# A helical minibinder against a GatB/YqeY domain

The surface that this binder covers is the exposed side of a helix, together with the short loop that follows it, on a GatB/YqeY domain-containing protein from Alphaproteobacteria. Small side chains and a tyrosine lie in the middle of the patch, and charged residues line its edges.

Target sequence: MIRARLSQELKDAMKAKDQARLSTLRLINAAIKDRDIAARSEDNIEGVSDEEIRAIMAKMIKQRRDSAQAYDEAGRIELAEAERAEIEVIQSFLPKPLSEADVQKAIEAAIAETGASSIRDMGKIMGVLKAKYAGQMDFGKAGAQVKAALG

Starting binder, 87 residues: GVREMLRELLRLRRLARRVKRNYKEGVFTPRSAHGAALGTLELVGLQMSDPNLDEKMKKWEKMPLDELLDEAEKVADEAVKEVKKLV

All structures here are computed, as is every verdict on whether a substitution helps binding, harms it or leaves it alone.

In the starting model, the binder meets the target with two helices and the loop between them. On its first helix, R11 and R18 engage the backbone and side chain of target E73, while L15 rests against target A70, E73 and A74. In its loop, V27 lies by target Q63 and D66, and F28 covers target D66, S67 and A70. Its second helix, from R31 to L43, runs past target S67, Y71, A74 and R76.

Each trial alters the parent sequence, meaning the best design so far, and is compared with it.

## The second helix against target Y71 and A74

Trial 1, A36L, is predicted to weaken binding greatly. In the parent, the methyl group of binder A36 sits against the ring of target Y71. With leucine there, the binder cannot be placed on the target with confidence. The likely reason is a lack of room, since an alanine in a close contact between helices can seldom grow without pushing them apart.

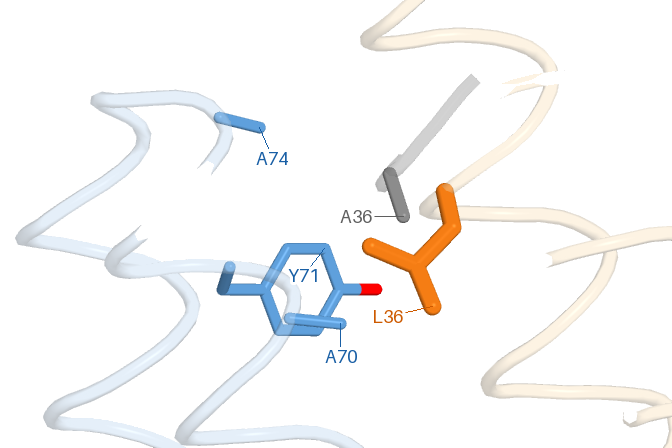
Binder substitution A36L near target A70, Y71 and A74, with the old side chain in gray, the new one in orange and target residues in blue. Each close-up shows one of several predicted models, with close polar atoms joined by dashes; some don't hold up in repeat predictions, and the text doesn't count them.

Trial 2 makes R31Y, and predicted binding falls sharply. Binder R31 hydrogen-bonds to target Y71 through its backbone, whereas the variant has no reliable bound arrangement. Tyrosine offers the same backbone groups, so that bond alone does not explain the loss. A rigid ring may fit poorly where a flexible, charged chain is accepted.

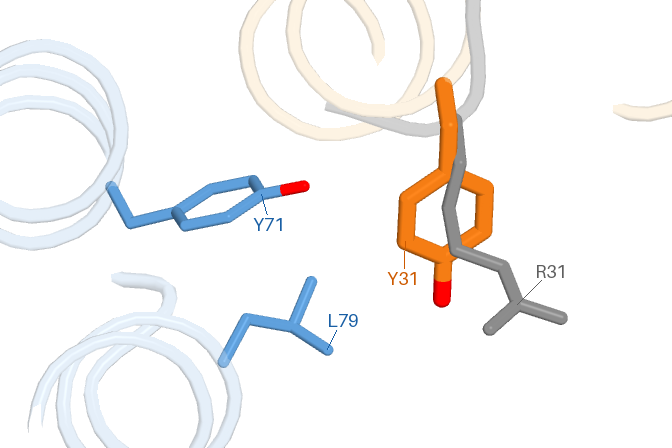
Binder substitution R31Y, shown with target Y71 and L79.

In trial 3, L43M is predicted to weaken binding. Binder L43 lies against target A74, near the end of the target helix, and the methionine variant is modelled too uncertainly to assign contacts. Both side chains are hydrophobic and similar in size, which suggests that the branched shape of leucine matters. The starting design remains the parent sequence.

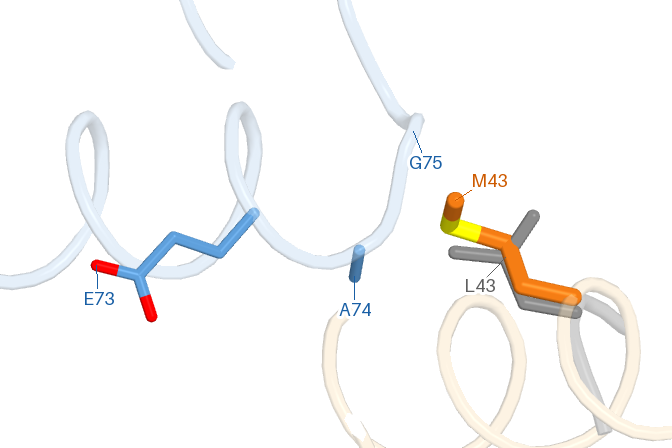
Binder substitution L43M beside target E73, A74 and G75.

## The binder loop and the charged edges

Trial 4, V27K, is predicted to strengthen binding. Binder V27 rests on target D66 and makes a backbone hydrogen bond to target Q63, while the lysine only grazes Q63, so the local contacts do not account for the gain. Lysine may be better suited to a partly exposed position, and its charge may complement the acidic D66 from a distance. V27K enters the parent sequence.

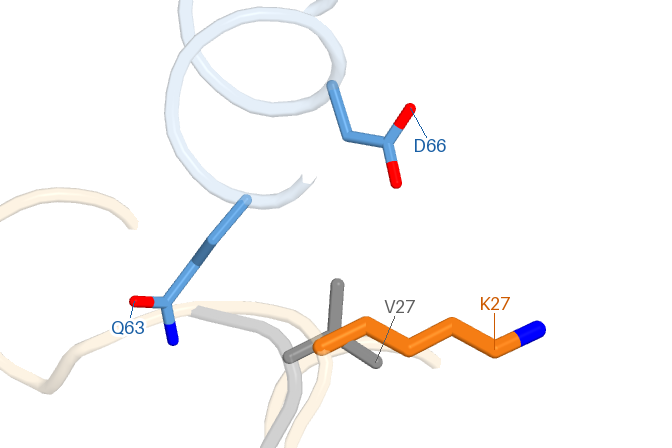
Binder substitution V27K with target Q63 and D66.

With R31K, trial 5 is predicted to weaken binding severely. In the model of the new parent, binder R31 forms salt bridges with target E83 and E86 as well as its backbone bond to target Y71. Lysine keeps the charge, yet no dependable complex results. Together with R31Y, this points to a need for arginine itself, whose longer reach and flat guanidinium group suit pairing with carboxylates.

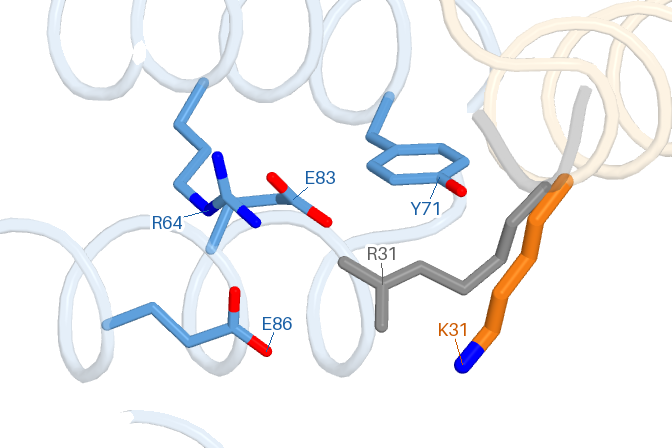
Binder substitution R31K among target R64, Y71, E83 and E86.

Trial 6 combines L15Q/K27R/L43D and is predicted to weaken binding greatly. In the parent, binder L15 contacts target E73 and A74, binder L43 also meets A74, and binder K27 brushes target Q63. The variant's position on the target is unresolved. Replacing both leucines with polar groups plausibly strips the nonpolar cover from A74, and the aspartate brings negative charge toward an already acidic patch, but the three effects cannot be separated.

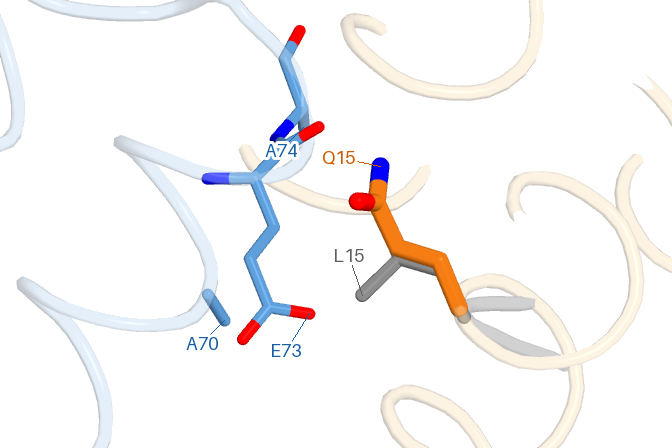
Binder substitution L15Q near target A70, E73 and A74, with the variant laid onto the parent's pose.

## The target helix from S67 to A74, and a site outside the interface

Trial 7 makes S32V, which is predicted to strengthen binding. Binder S32 hydrogen-bonds to target S67, whereas valine nestles against both S67 and the ring of target Y71. Elsewhere, Y71 loses its bond to the backbone of binder R31 and its contact with binder A36. A hydroxyl must give up water to make an interfacial hydrogen bond, so its net contribution can be small, and a compact nonpolar group is probably worth more here. S32V joins V27K in the parent sequence.

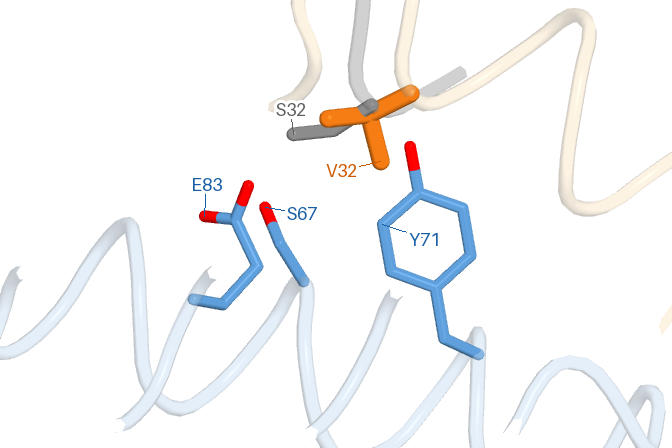
Binder substitution S32V with target S67, Y71 and E83.

Trial 8, L15H, gives weaker predicted binding. Like the leucine in this parent, histidine touches target A70, E73 and A74, and it adds hydrogen bonds to E73 and the backbone of A70. Binder A36 gains contact with target A70, while binder F28 parts from target S67. The new bonds may fail to repay the cost of burying a polar ring and disturbing the nearby packing. Leucine stays in the parent.

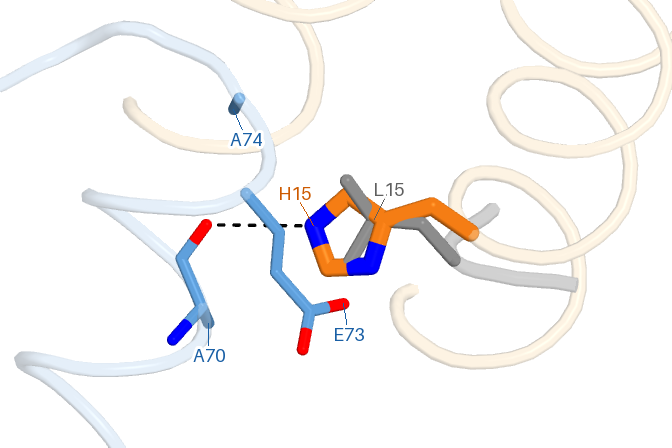
Binder substitution L15H against target A70, E73 and A74.

In trial 9, E82K leaves predicted binding essentially unchanged. Position 82 lies on the binder's fourth helix, where neither glutamate nor lysine makes a lasting contact with the target, which probably explains why a charge reversal is tolerated. Binder L15 loses its contact with target A70 at no evident cost. The substitution is not carried forward.

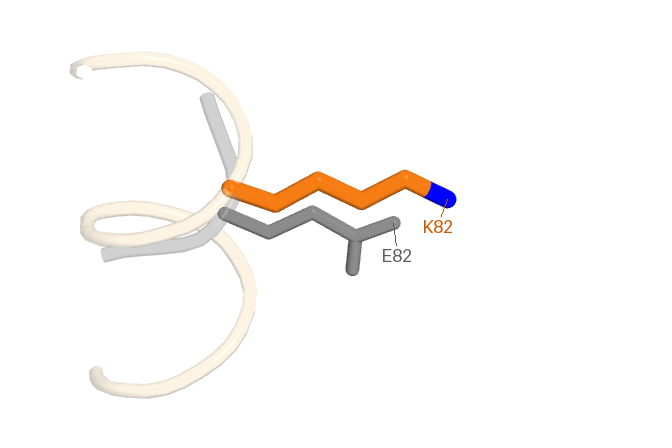
Binder substitution E82K, with no target residue close enough to be drawn.

## The binder loop and its flanking helices

Trial 10 combines L15V/K27W/T40S and is predicted to strengthen binding. Binder K27 has no persistent contact in the parent, but tryptophan spreads over target K59, K62 and Q63 and hydrogen-bonds to target D66. An indole suits such a surface, because its face can lie on the methylene groups of long polar side chains while its NH donates a hydrogen bond.

On the first helix, binder V15 keeps only the contact with target E73, giving up A70 and A74. On the second, binder S40 skims target A74 much as threonine does. Tryptophan looks the likeliest source of the gain, although this trial alone cannot assign it. All three substitutions pass into the parent sequence.

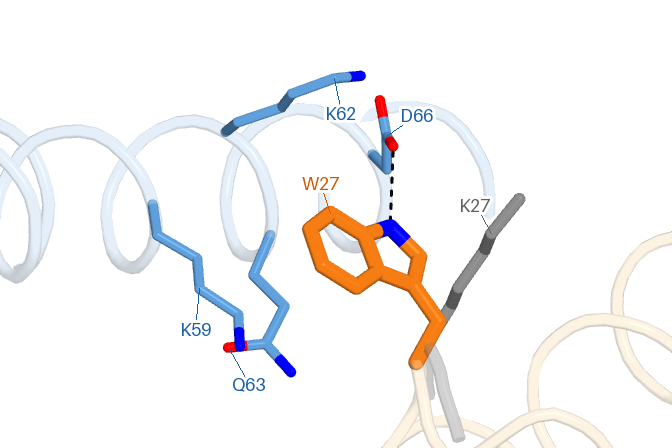
Binder substitution K27W with target K59, K62, Q63 and D66.

Trial 11, F28Y, is predicted to weaken binding greatly. Binder F28 lies across target D66, S67 and A70, and tyrosine keeps D66 and A70 but loses S67. The neighbouring binder W27 also comes away from target K59, K62 and Q63. The added hydroxyl apparently cannot be housed without shifting the ring, and the disturbance seems to spread along the loop.

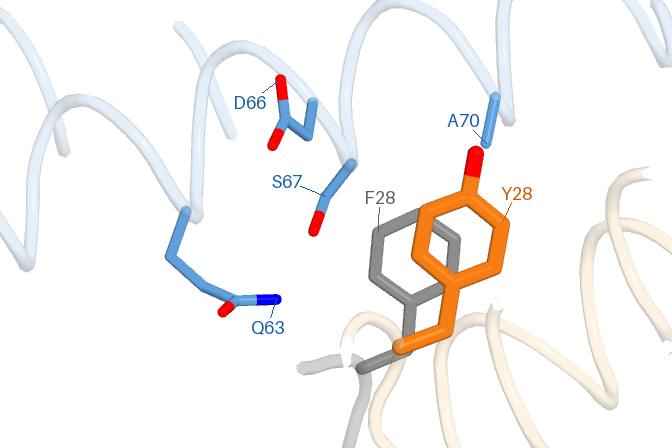
Binder substitution F28Y near target Q63, D66, S67 and A70.

For trial 12, V32N/L38Q/L43W, the prediction is much weaker binding. In the parent's second helix, V32 sits against target S67 and Y71, L38 just reaches target R76, and L43 covers target A74. The variant yields no trustworthy model of the complex. Asparagine puts a polar amide where valine is favored over serine, and tryptophan may be too large for position 43, but no single substitution can be blamed.

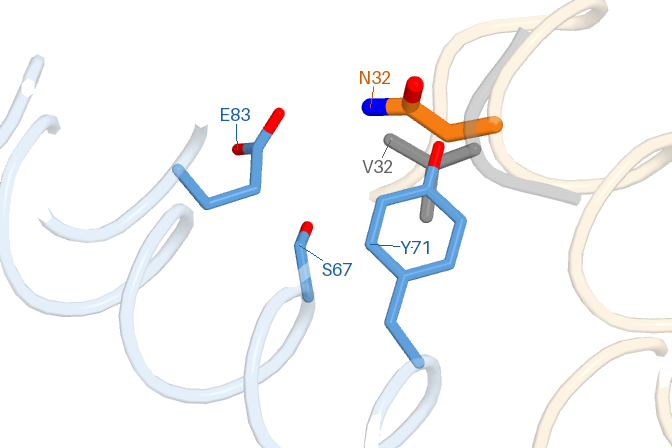
Binder substitution V32N near target S67, Y71 and E83, with the variant superimposed on the parent's pose.

Trial 13 makes F28Y/R31P/A36I and is predicted to weaken binding by a wide margin. Binder Y28 hydrogen-bonds to target D66 and touches D66 and S67, but leaves target A70. Binder P31 lacks the arginine's salt bridge to target E83 and only brushes target Y71, while binder I36 contacts A70 as well as Y71. Binder R18 switches its salt bridge from target E73 to D66, and binder V32 loses target S67, suggesting that the binder has shifted. F28Y is damaging by itself, and the shares of the other two substitutions are unknown.

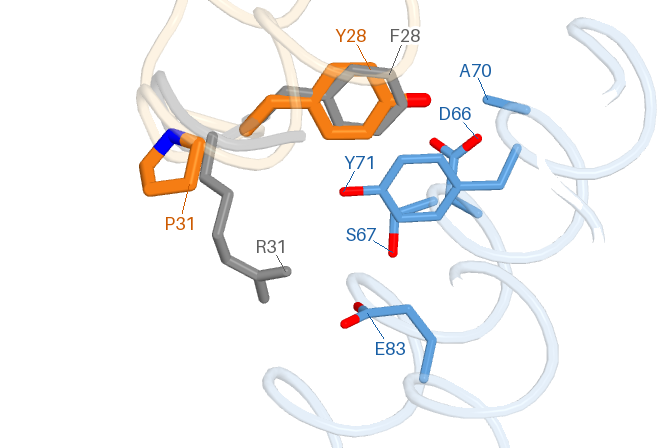
Binder substitutions F28Y and R31P with target D66, S67, A70, Y71 and E83.

## Around target R76

In trial 14, G35H is predicted to leave binding about the same. Binder G35 makes a backbone hydrogen bond to R76 in the target's loop. Histidine instead leans on target Y71 and L79, and binder E42 picks up a salt bridge with R76. There is evidently room for a side chain here, and the gains and losses may cancel. The parent keeps glycine.

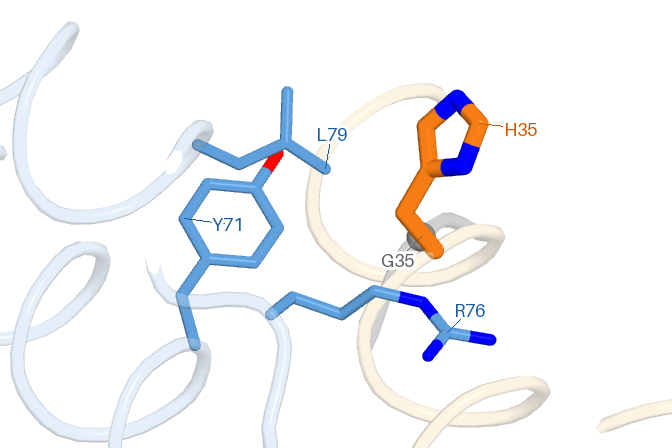
Binder substitution G35H among target Y71, R76 and L79.

Trial 15, L38M, makes no appreciable difference to predicted binding. Leucine and methionine at this binder position both make only glancing contact with target R76. The same exchange is unfavorable at position 43, so side-chain shape seems to matter less where the contact is marginal. The parent sequence is unchanged.

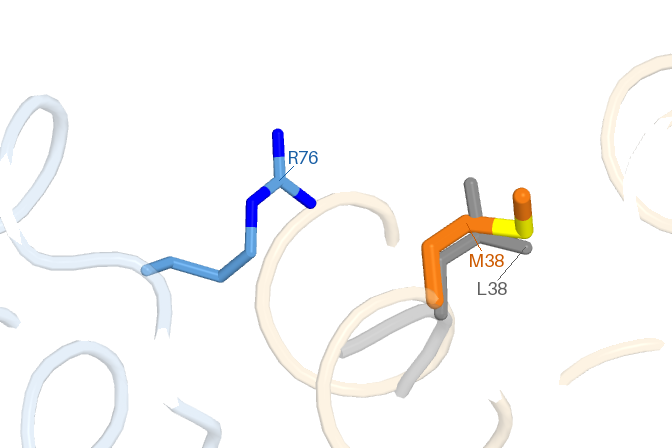
Binder substitution L38M beside target R76.

## Along the target helix from K59 to A74

Trial 16 makes W27Q, which is predicted to weaken binding. Glutamine keeps neither the tryptophan's packing against target K59, K62 and Q63 nor its hydrogen bond to target D66, and binder F28 slips off target S67. This single substitution isolates position 27 and supports the inference that the indole contributes to the gain in trial 10. Glutamine can also donate hydrogen bonds, but it has no broad face to lay on the helix.

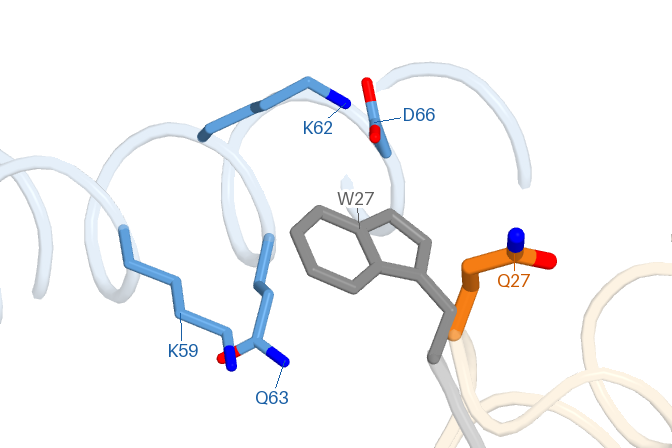
Binder substitution W27Q with target K59, K62, Q63 and D66.

With L43Y, in trial 17, predicted binding weakens. Binder L43 rests on target A74, whereas tyrosine lies against G75 in the target's loop. The longer side chain seems to overshoot the alanine's methyl group. As with methionine, hydrophobic bulk appears to be a poor replacement for the particular fit of leucine, which is retained.

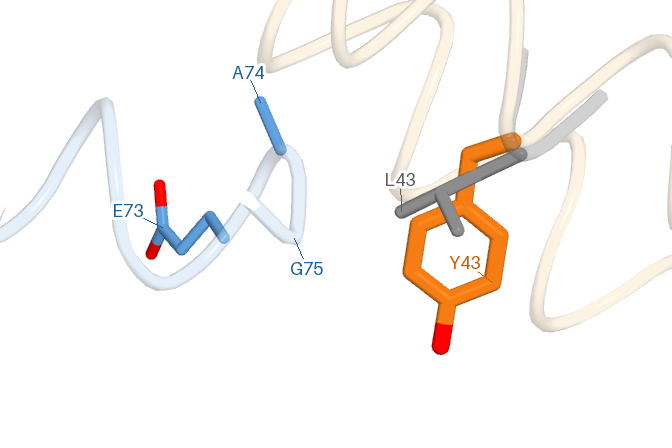
Binder substitution L43Y near target E73, A74 and G75.

Trial 18, F28G, is predicted to weaken binding severely. Removing the ring removes its contacts with target D66, S67 and A70, and binder W27 loses its packing on target K59, K62 and Q63. Glycine may also loosen the loop. Because F28Y and F28G each dislodge the tryptophan, phenylalanine probably both covers the target helix and holds its neighbour in place.

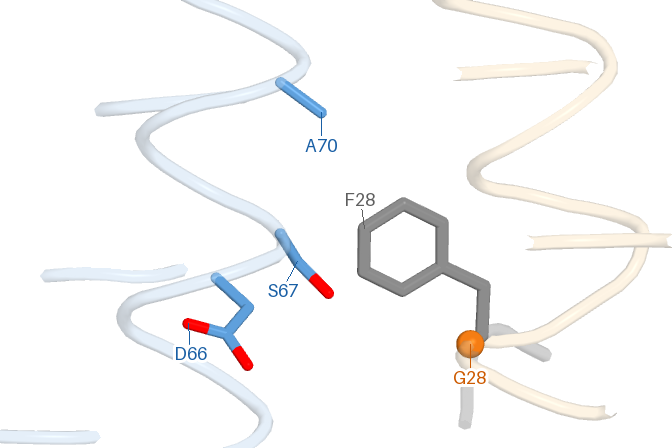
Binder substitution F28G with target D66, S67 and A70.

## The interface as a whole

The best design in the series is that of trial 10. It differs from the start by L15V/V27W/S32V/T40S and is predicted to bind far more strongly, with a confidently modelled interface.

Its sequence: GVREMLRELLRLRRVARRVKRNYKEGWFTPRVAHGAALGSLELVGLQMSDPNLDEKMKKWEKMPLDELLDEAEKVADEAVKEVKKLV

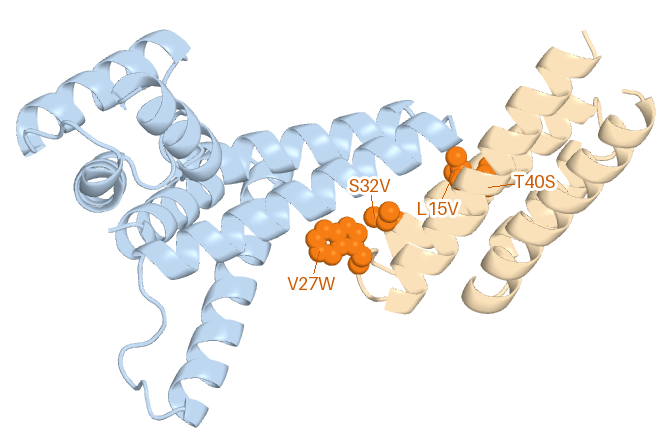
The whole final complex, with the target in pale blue, the binder in pale orange and the side chains that differ from the start as orange spheres.

The predictions favor a binder that lays closely fitting nonpolar groups along the target helix and meets its acidic edges with arginines. In the binder loop, they favor tryptophan at 27, spanning target K59, K62 and Q63 and bonding to D66, and phenylalanine at 28, over target D66, S67 and A70. On the second helix, they favor arginine at 31 to pair with target E83, a compact hydrophobe such as valine at 32 against target S67 and Y71, a small alanine at 36 beside Y71, and leucine at 43 on target A74.

On the first helix, binder R11 and R18 hold target E73 in the model, though neither is varied. Binder position 15 appears to suit an aliphatic side chain, but the separate effects of L15V and T40S are unknown. Binder positions 35, 38 and 82 each tolerate the one alternative tried.

The predictions argue against adding a hydroxyl to the ring at binder position 28 or removing that ring, against replacing the arginine at 31 even with lysine, and against enlarging 36 or putting a longer or aromatic side chain at 43. They also disfavor polar groups in place of nonpolar packing at 15 and 32, even when those groups make hydrogen bonds to the target.